The target was a DUF4625 domain-containing protein from Ignavibacteria.

Target sequence: MKKIFPVILLVFLIIGCSKQEEKFELYSPVAFAYSLDNSWELNASCQAKGFAKKEYKGRLGAQVSFVIDLKTPEGIVKKDVQHGRVDQLADKDVIDLAINTQINLDSTYKAGKYTVIFNATDDYTGRKAKIERQFEL

Starting minibinder sequence: NEFFFNESAASLSSANLRIFLRLMFRLQRLLRELRRAGKNSDGSKDIKRKYERLKRQIYKFIEENVPDPEERQFMKEALQEFEAQA

Predicted complex (target, then binder):
């Protein structure tokens, strides 16, 4: 009896948390670089939906982590130029979460067409989503 | 100044509105710097160039990144009103 309870709980968690009705995805990517003297500020944003919600004391919580990669005009992918987490605890259901970032690009970034890559994880389920947006320096 | 910056206040294109407001705050800062520099100083020419460039970039942002026509019109009108008062 003692050994069965932990196994049943583990299996129940795996099966019970897998819902096919909502797909975790990113949408509406935006990227816009504002020129500074010898540098740039990249404003990069997208929306997340289909993330899991957990109830805590009558409120709904959501947690999405993200990592931003940047593809240069030459095709080199610079990994993890920015990362962060978006948390929310609300009294009502939250449909969307915004990922908003500002990334400073120093003078080593040449003019050209870049791609910002959003890599997001729904922290409650481990599900992953990715979206890209081109922008120019 | 920052008392209405609520990232969850409007789900409809809230990312675009947030970026627009950030760019508008930067434009306002450049205008203040231009006024402080004086009209004919050497520094004012550089500040004015940055101001005009950022203004063009905000129009470009609106055209390329804001899909909702009502939101585009609101942003264009706000920028035009800012310019009229500058």
């Amino acid at each position: 009896m003692k050994k069965i309870f932990p196994v049943i709980l583990l299996v129940f968690l795996i099966i019970g948390c897998s819902k096919q009705e909502e797909k975790f995805e990113l949408y509406s990517p935006v990227a816009f670089a504002y020129s500074l003297d010898n540098s740039w500020e990249l404003n990069a944003s997208c929306q997340a939906k289909g993330f899991a919600k957990k109830e805590y004391k009558g409120r709904l919580g959501a947690q999405v982590s993200f990592v931003i990669d940047l593809k240069t005009p030459e095709g080199i992918v610079k990994k993890d130029v920015q990362h962060g987490r978006v948390d929310q605890l609300a009294d009502k259901d939250v449909i969307d979460l915004a990922i908003n970032t500002q990334i400073n690009l120093d003078s080593t970034y040449k003019a050209g067409k870049y791609t910002v890559i959003f890599n997001a994880t729904d922290d409650y389920t481990g599900r992953k989503a990715k979206i890209e947006r081109q922008f120019e320096l | 100044n920052e008392f209405f910056f609520n990232e969850s206040a409007a789900s409809l294109s809230s990312a675009n509105l947030r970026i627009f407001l950030r760019l508008m705050f930067r434009l306002q800062r450049l205008l203040r710097e231009l006024r402080r520099a004086g009209k004919n100083s050497d520094g004012s020419k550089d500040i004015k160039r940055k101001y005009e460039r950022l203004k063009r970039q905000i129009y470009k942002f609106i055209e390329e990144n804001v899909p909702d026509p009502e939101e585009r019109q609101f942003m264009k009108e706000a920028l035009q009103e800012f310019e009229a008062q500058a």

Every structure and binding outcome here was a prediction, drawn from modeled target–binder complexes rather than measured.

The first mutant swapped binder Arg18 to Lys in helix 2 and Phe61 to Met in helix 3. Neither had assignable contacts, because the starting design, the current lead, could not be docked reliably. Expected affinity was essentially unchanged, and the placement remained uncertain.

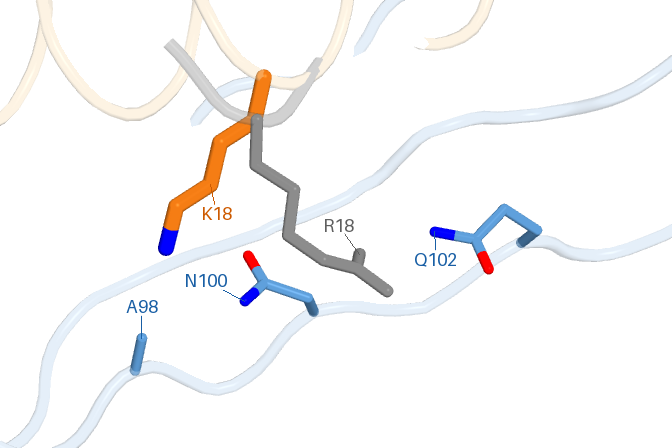
Arg18 to Lys near target Ala98, Asn100 and Gln102, with the old side chain gray, the new one orange and target residues blue. These views use one predicted model apiece and draw its polar contacts as dashes; some don't hold up in repeat predictions, and the text doesn't count them.

Leu30 to Met, in helix 2, also replaced a residue with no known partner. No real shift in affinity was expected, and the more flexible hydrophobic side chain did not settle the docking.

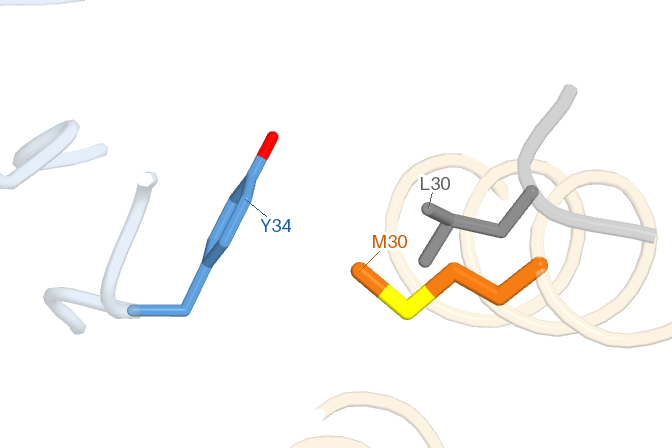
Leu30 to Met, with target Tyr34.

Gln57 to Arg put a positive charge at a helix 3 position with undefined contacts. This was expected to reduce affinity. Without a trustworthy complex, the cause could not be traced.

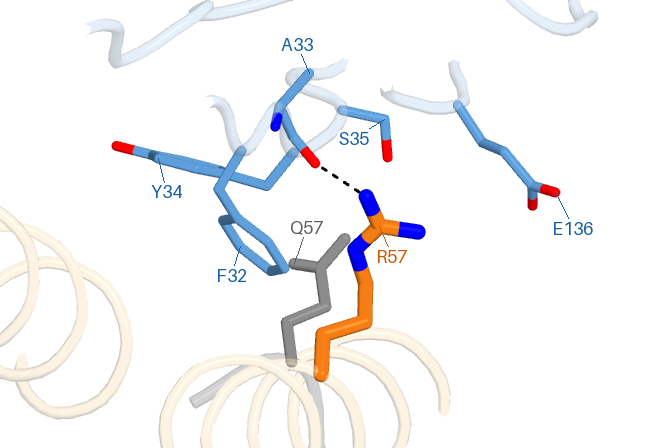
Gln57 to Arg, with target Phe32, Tyr34, Ser35 and Glu136.

In helix 1, Ser11, likewise without an established partner, went to Arg. Predicted affinity held steady, and the long cationic side chain found no dependable contact.

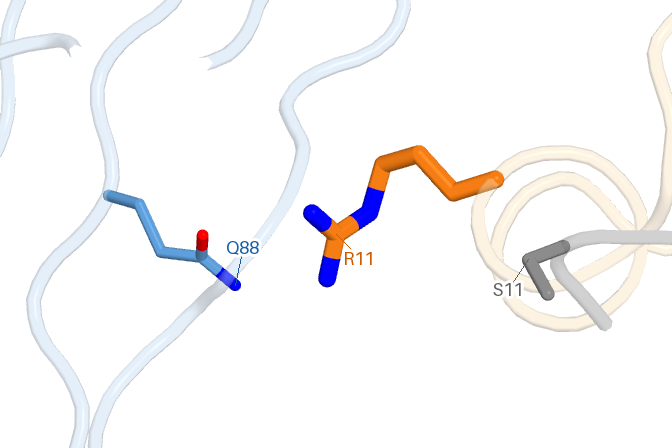
Ser11 to Arg near target Gln88, with the old binder overlaid on the new pose.

Leu21 to Gly in helix 2 was paired with Gln57 to Arg, both at sites of unknown contact. The pair was expected to reduce affinity, and docking stayed ambiguous. Glycine tends to destabilize helices, but Arg57 alone could have accounted for the loss.

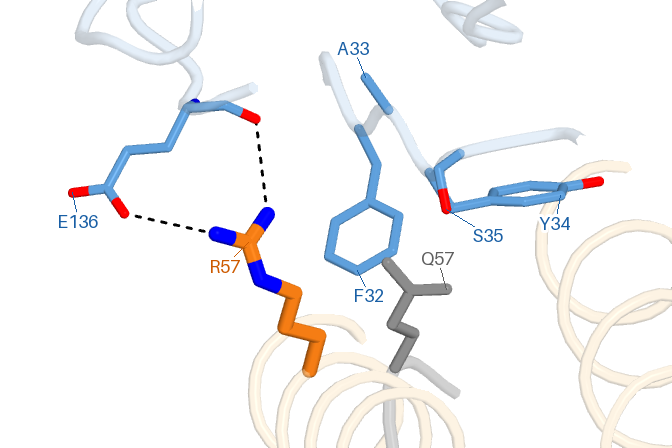
Gln57 to Arg, shown against target Phe32, Tyr34, Ser35 and Glu136.

Glu7 to Asn and Ser8 to His altered helix 1 neighbors with no assignable partners. Expected affinity stayed about level. Removing an acid and adding an imidazole left the binder's position unresolved.

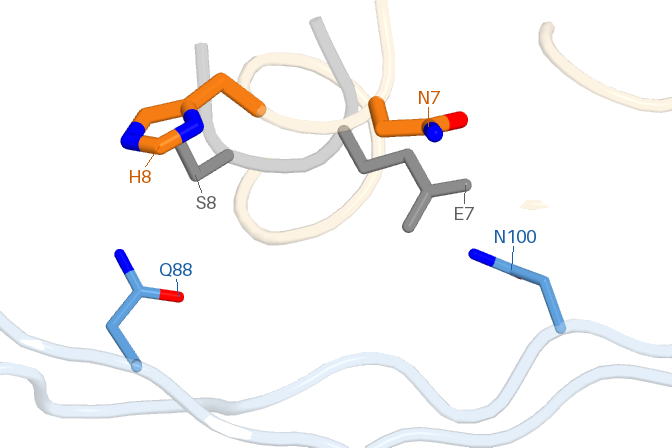
Glu7 to Asn and Ser8 to His, with target Gln88 and Asn100.

Ile19 to Val shortened a helix 2 side chain of undetermined contacts, alongside Gln57 to Arg. Lower affinity was expected, again without a reliable complex. Every mutant carrying Arg57 had lost ground, so the valine could not be singled out.

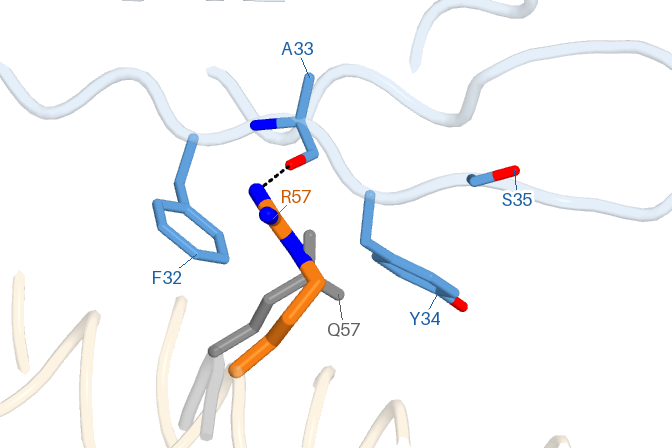
Gln57 to Arg beside target Phe32, Ala33, Tyr34 and Ser35.

Glu64 to Ala removed a helix 3 acid with no identified partner. This made little difference to expected affinity and left the docking in doubt.

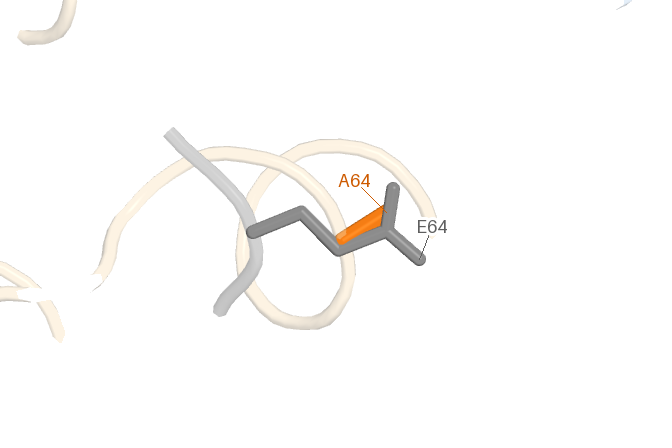
Glu64 to Ala, with no target residue close enough to draw.

Arg18 to Glu and Arg22 to Lys changed two helix 2 arginines whose partners were undefined. Together they were expected to reduce affinity. The charge reversal was the more drastic swap, but no credible complex emerged to implicate either.

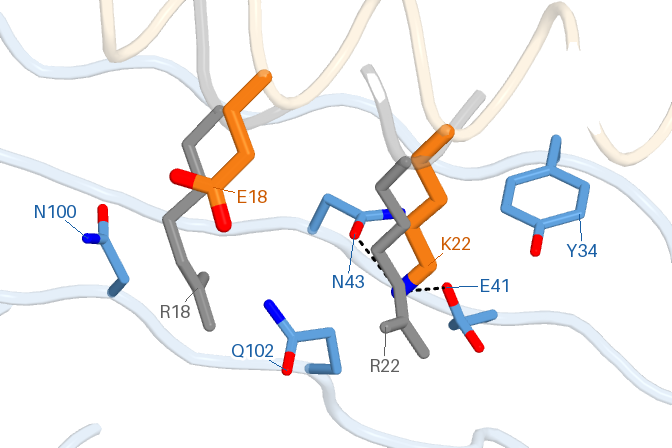
Arg18 to Glu and Arg22 to Lys, with target Glu41, Asn43, Asn100 and Gln102.

Asn16 to Met in helix 2 came with Leu54 to Lys in helix 3, neither site having settled contacts. The affinity prediction hardly moved, and the placement was still unreliable. The starting design remained the current lead.

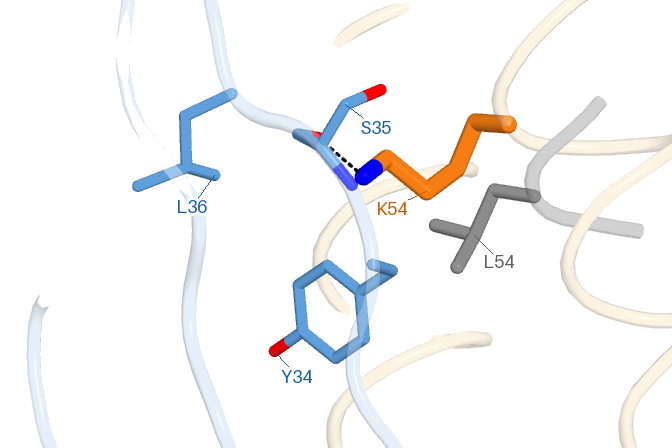
Leu54 to Lys, with target Tyr34, Ser35 and Leu36.

Ala15 to Pro and Arg18 to Trp replaced two helix 2 residues without defined partners. This mutant was expected to enhance affinity greatly and became the current lead. The binder now docked convincingly against the target's strands. Pro15 nestled against target Ser28, Val30, Ser45, Cys46 and Gln47, while Trp18 lay over Asn43, Ser45, Asn100 and Thr101. Proline's compact ring and tryptophan's broad face probably covered this patch of mostly small or polar side chains better than a methyl group and a flexible charge could. Neither swap was tried alone, so they shared the credit.

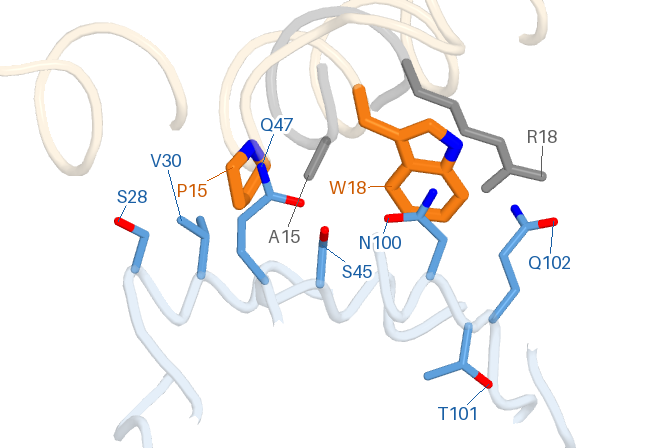
Ala15 to Pro and Arg18 to Trp, with target Ser28, Val30, Ser45, Gln47, Asn100 and Thr101.

Ser14 to Pro changed the adjacent helix 2 residue, which had no persistent contact with the target. The swap was expected to enhance affinity, and it joined the current lead. Pro14 rested against target Gln47. Besides adding contact surface, it may have stiffened the start of the helix, where proline is well tolerated.

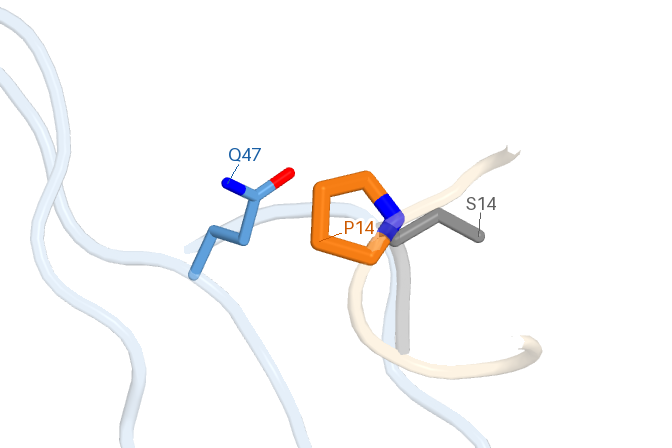
Ser14 to Pro, with target Gln47.

Asn16 to Met was then combined with Phe61 to Leu. Binder Asn16 had leaned on target Val30, and Phe61 on target Phe32. A reduction in affinity was expected, so both were dropped. The new residues kept the same partners, and binder Arg22 gained packing against target Gln102. Losing the aromatic pairing with Phe32 was a plausible cause, though this mutant could not separate the swaps.

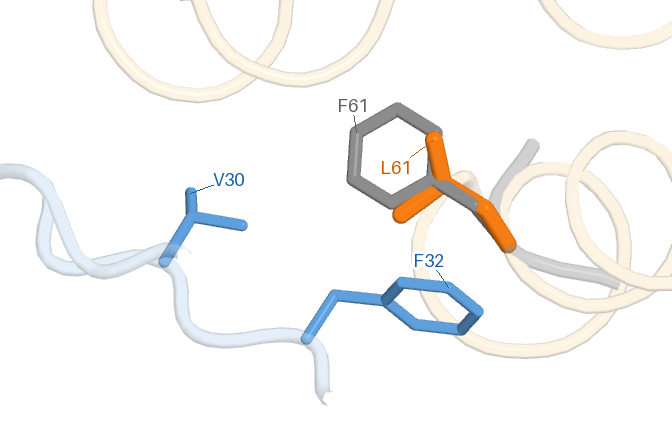
Phe61 to Leu, with target Val30 and Phe32.

Lys60 to Gly and Asn65 to Ala trimmed helix 3. Lys60 had only grazed target Phe32, whereas Asn65 had contacted Val30 and hydrogen-bonded to Arg133. The mutant was expected to reduce affinity. Gly60 had no lasting contact, and Ala65 merely brushed Arg133. Binder Ile19 picked up target Ala31, but Asn16 left Val30, and binder Arg49 lost its salt bridge to target Asp37. The missing hydrogen bond, a helix loosened by glycine, or both may have been responsible.

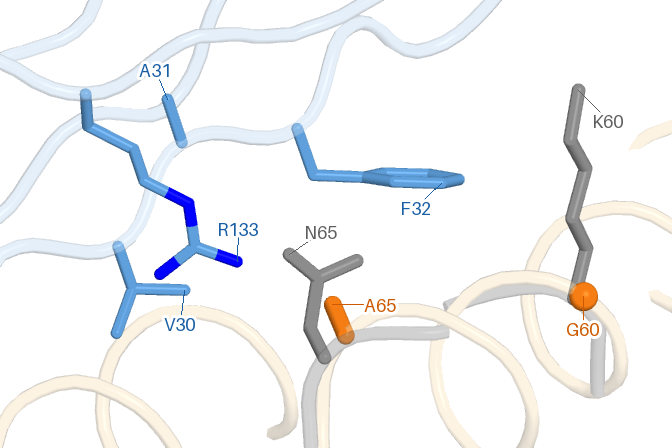
Lys60 to Gly and Asn65 to Ala, with target Val30, Ala31, Phe32 and Arg133.

Gln57 to Leu accompanied Phe61 to Leu. In the current lead, Gln57 lay against target Phe32 and Tyr34, and Phe61 against Phe32. Expected affinity fell sharply. Both leucines touched Phe32, but position 57 no longer reached Tyr34. Binder Asn16 also lost Val30, and both Arg49 and Arg53 lost salt bridges to target Asp37. The leucines may have seated helix 3 less well on the target's aromatic rings, despite keeping that face hydrophobic.

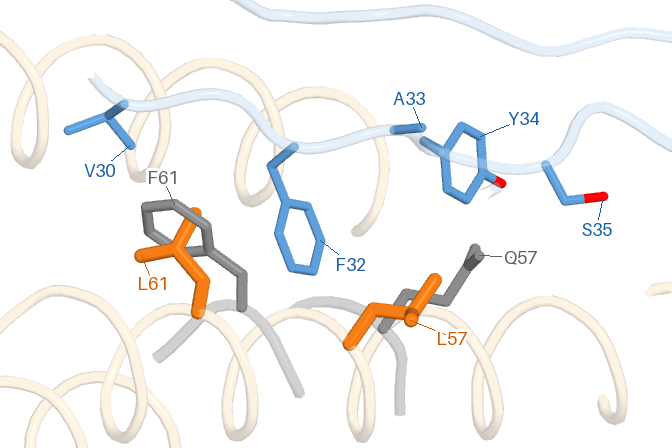
Gln57 to Leu and Phe61 to Leu, with target Val30, Phe32, Tyr34 and Ser35.

Lys45 to Arg changed a helix 3 residue that made no consistent target contact. Affinity was expected to stay about the same, and the current lead stood. The arginine found no regular partner either, as one might expect when charge is conserved outside the interface.

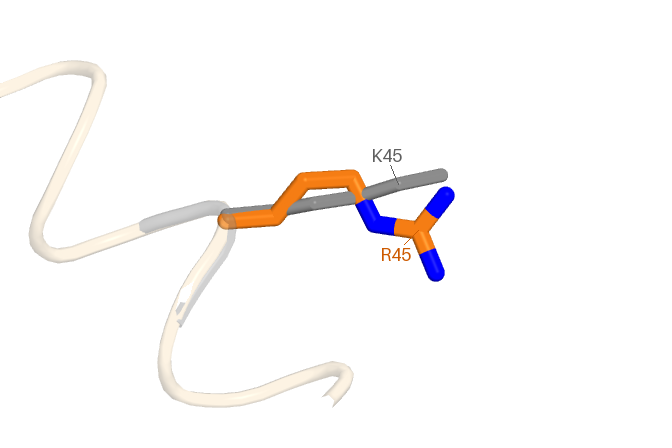
Lys45 to Arg, with the old binder overlaid on the new pose and no target residue close enough to draw.

Arg22 to Asp was made together with Phe61 to Tyr. Arg22 had hydrogen-bonded to target Gln102, while Phe61 sat against Phe32. The combination was expected to reduce affinity. Asp22 hydrogen-bonded to target Asn43 and Gln102 but brought its negative charge close to Glu41. Tyr61 still met Phe32, and binder Asn16 slipped off Val30. Repulsion between the acids was a likely contributor, although a cost from tyrosine's hydroxyl could not be excluded.

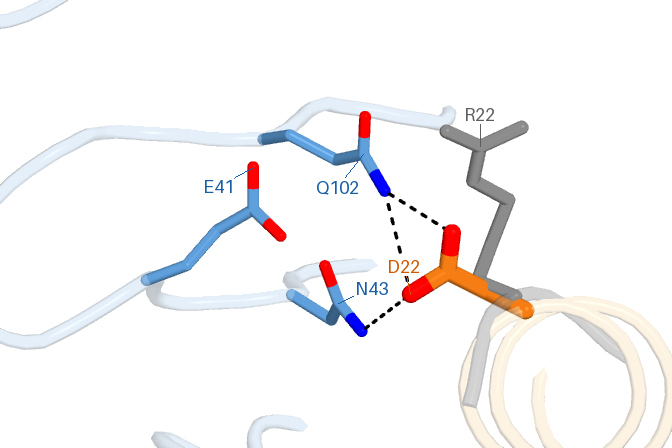
Arg22 to Asp, with target Glu41, Asn43 and Gln102.

Phe61 to Leu was also tried alone, replacing the ring that rested on target Phe32. It was expected to reduce affinity substantially. Leu61 still touched Phe32, and binder Lys60 now packed there too, so a simple loss of partners did not explain the result. More likely, the smaller, branched side chain fitted that ring less well. This swap could have accounted for both earlier losses involving Leu61, leaving Leu57's effect unclear. The milder loss with Met16 present hinted that methionine helped.

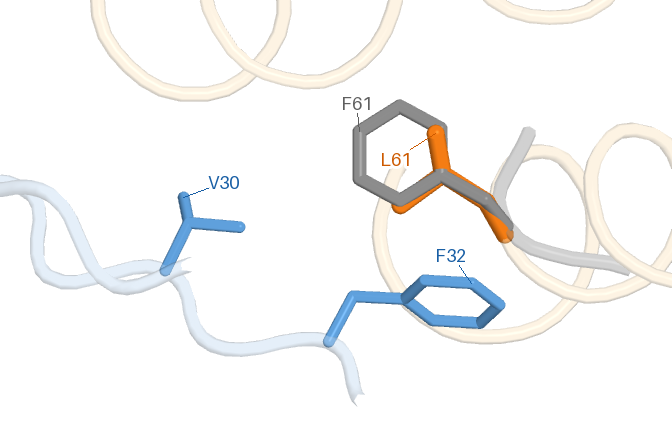
Phe61 to Leu on its own, with target Val30 and Phe32.

Asn16 to Met was paired with Leu23 to Ala in helix 2. Asn16 had touched target Val30, and Leu23 both Phe32 and Tyr34. This mutant was expected to enhance affinity and took over as the current lead. Met16 stayed on Val30, while Ala23 kept only Phe32. Binder Ile19 gained target Phe32, Ala44 and Ser45, although the Arg49 salt bridge to Asp37 disappeared. Methionine may have suited the nonpolar valine better, and the smaller alanine may have let the helix settle closer, but their contributions were not separated.

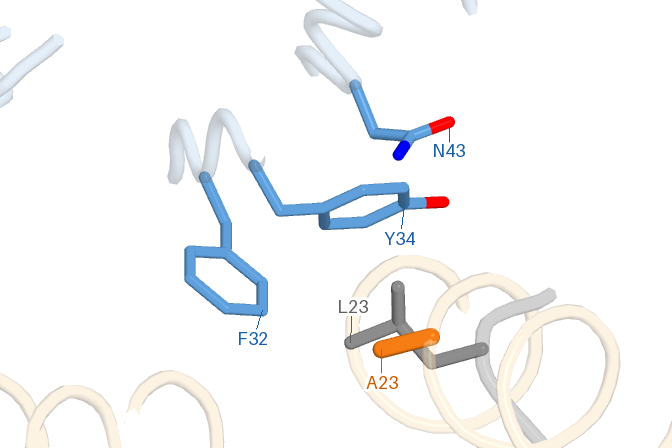
Leu23 to Ala, with target Phe32, Tyr34 and Asn43.

That mutant was the best overall, with far higher expected affinity than the start and a confidently modeled interface. It carried Ser14 to Pro, Ala15 to Pro, Asn16 to Met, Arg18 to Trp and Leu23 to Ala.

Final sequence: NEFFFNESAASLSPPMLWIFLRAMFRLQRLLRELRRAGKNSDGSKDIKRKYERLKRQIYKFIEENVPDPEERQFMKEALQEFEAQA

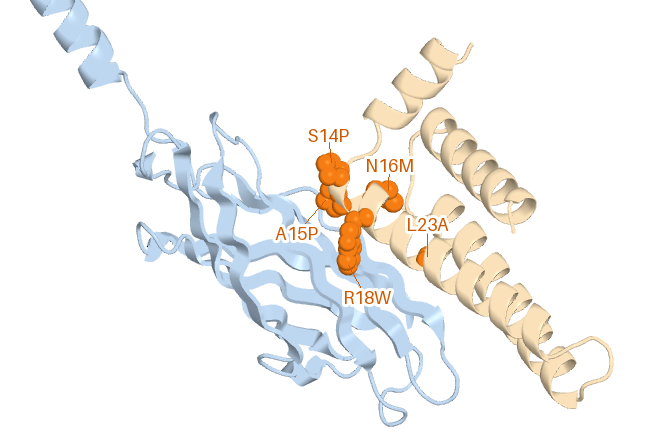
The whole final complex, with the target pale blue, the binder pale orange and side chains differing from the start as orange spheres.

For this target, the predictions favored close packing by binder helices 2 and 3 across the strands. Compact prolines at 14 and 15 covered the area around target Gln47, with a broad aromatic at 18 over Asn43, Ser45 and Asn100. Hydrophobic Met16 and Ile19 met target Val30, and a small residue sufficed at 23. Binder Phe61, Ile58, Gln57 and Leu54 covered the target's Phe32 and Tyr34 rings, with the clearest individual evidence for keeping Phe61.

Around that core, the favored model placed positive charges opposite target acids, Arg26 at Glu41 and Lys50 at Asp37, though neither was varied. Binder Arg22, Arg53 and Asn65 hydrogen-bonded to target Gln102, Ser35 and Arg133, respectively. The predictions argued against leucine at 61 and, before docking was reliable, arginine at 57. More tentatively, since these came from paired swaps, they disfavored an acid at 22 beside Glu41 and stripping the side chains from 60 and 65.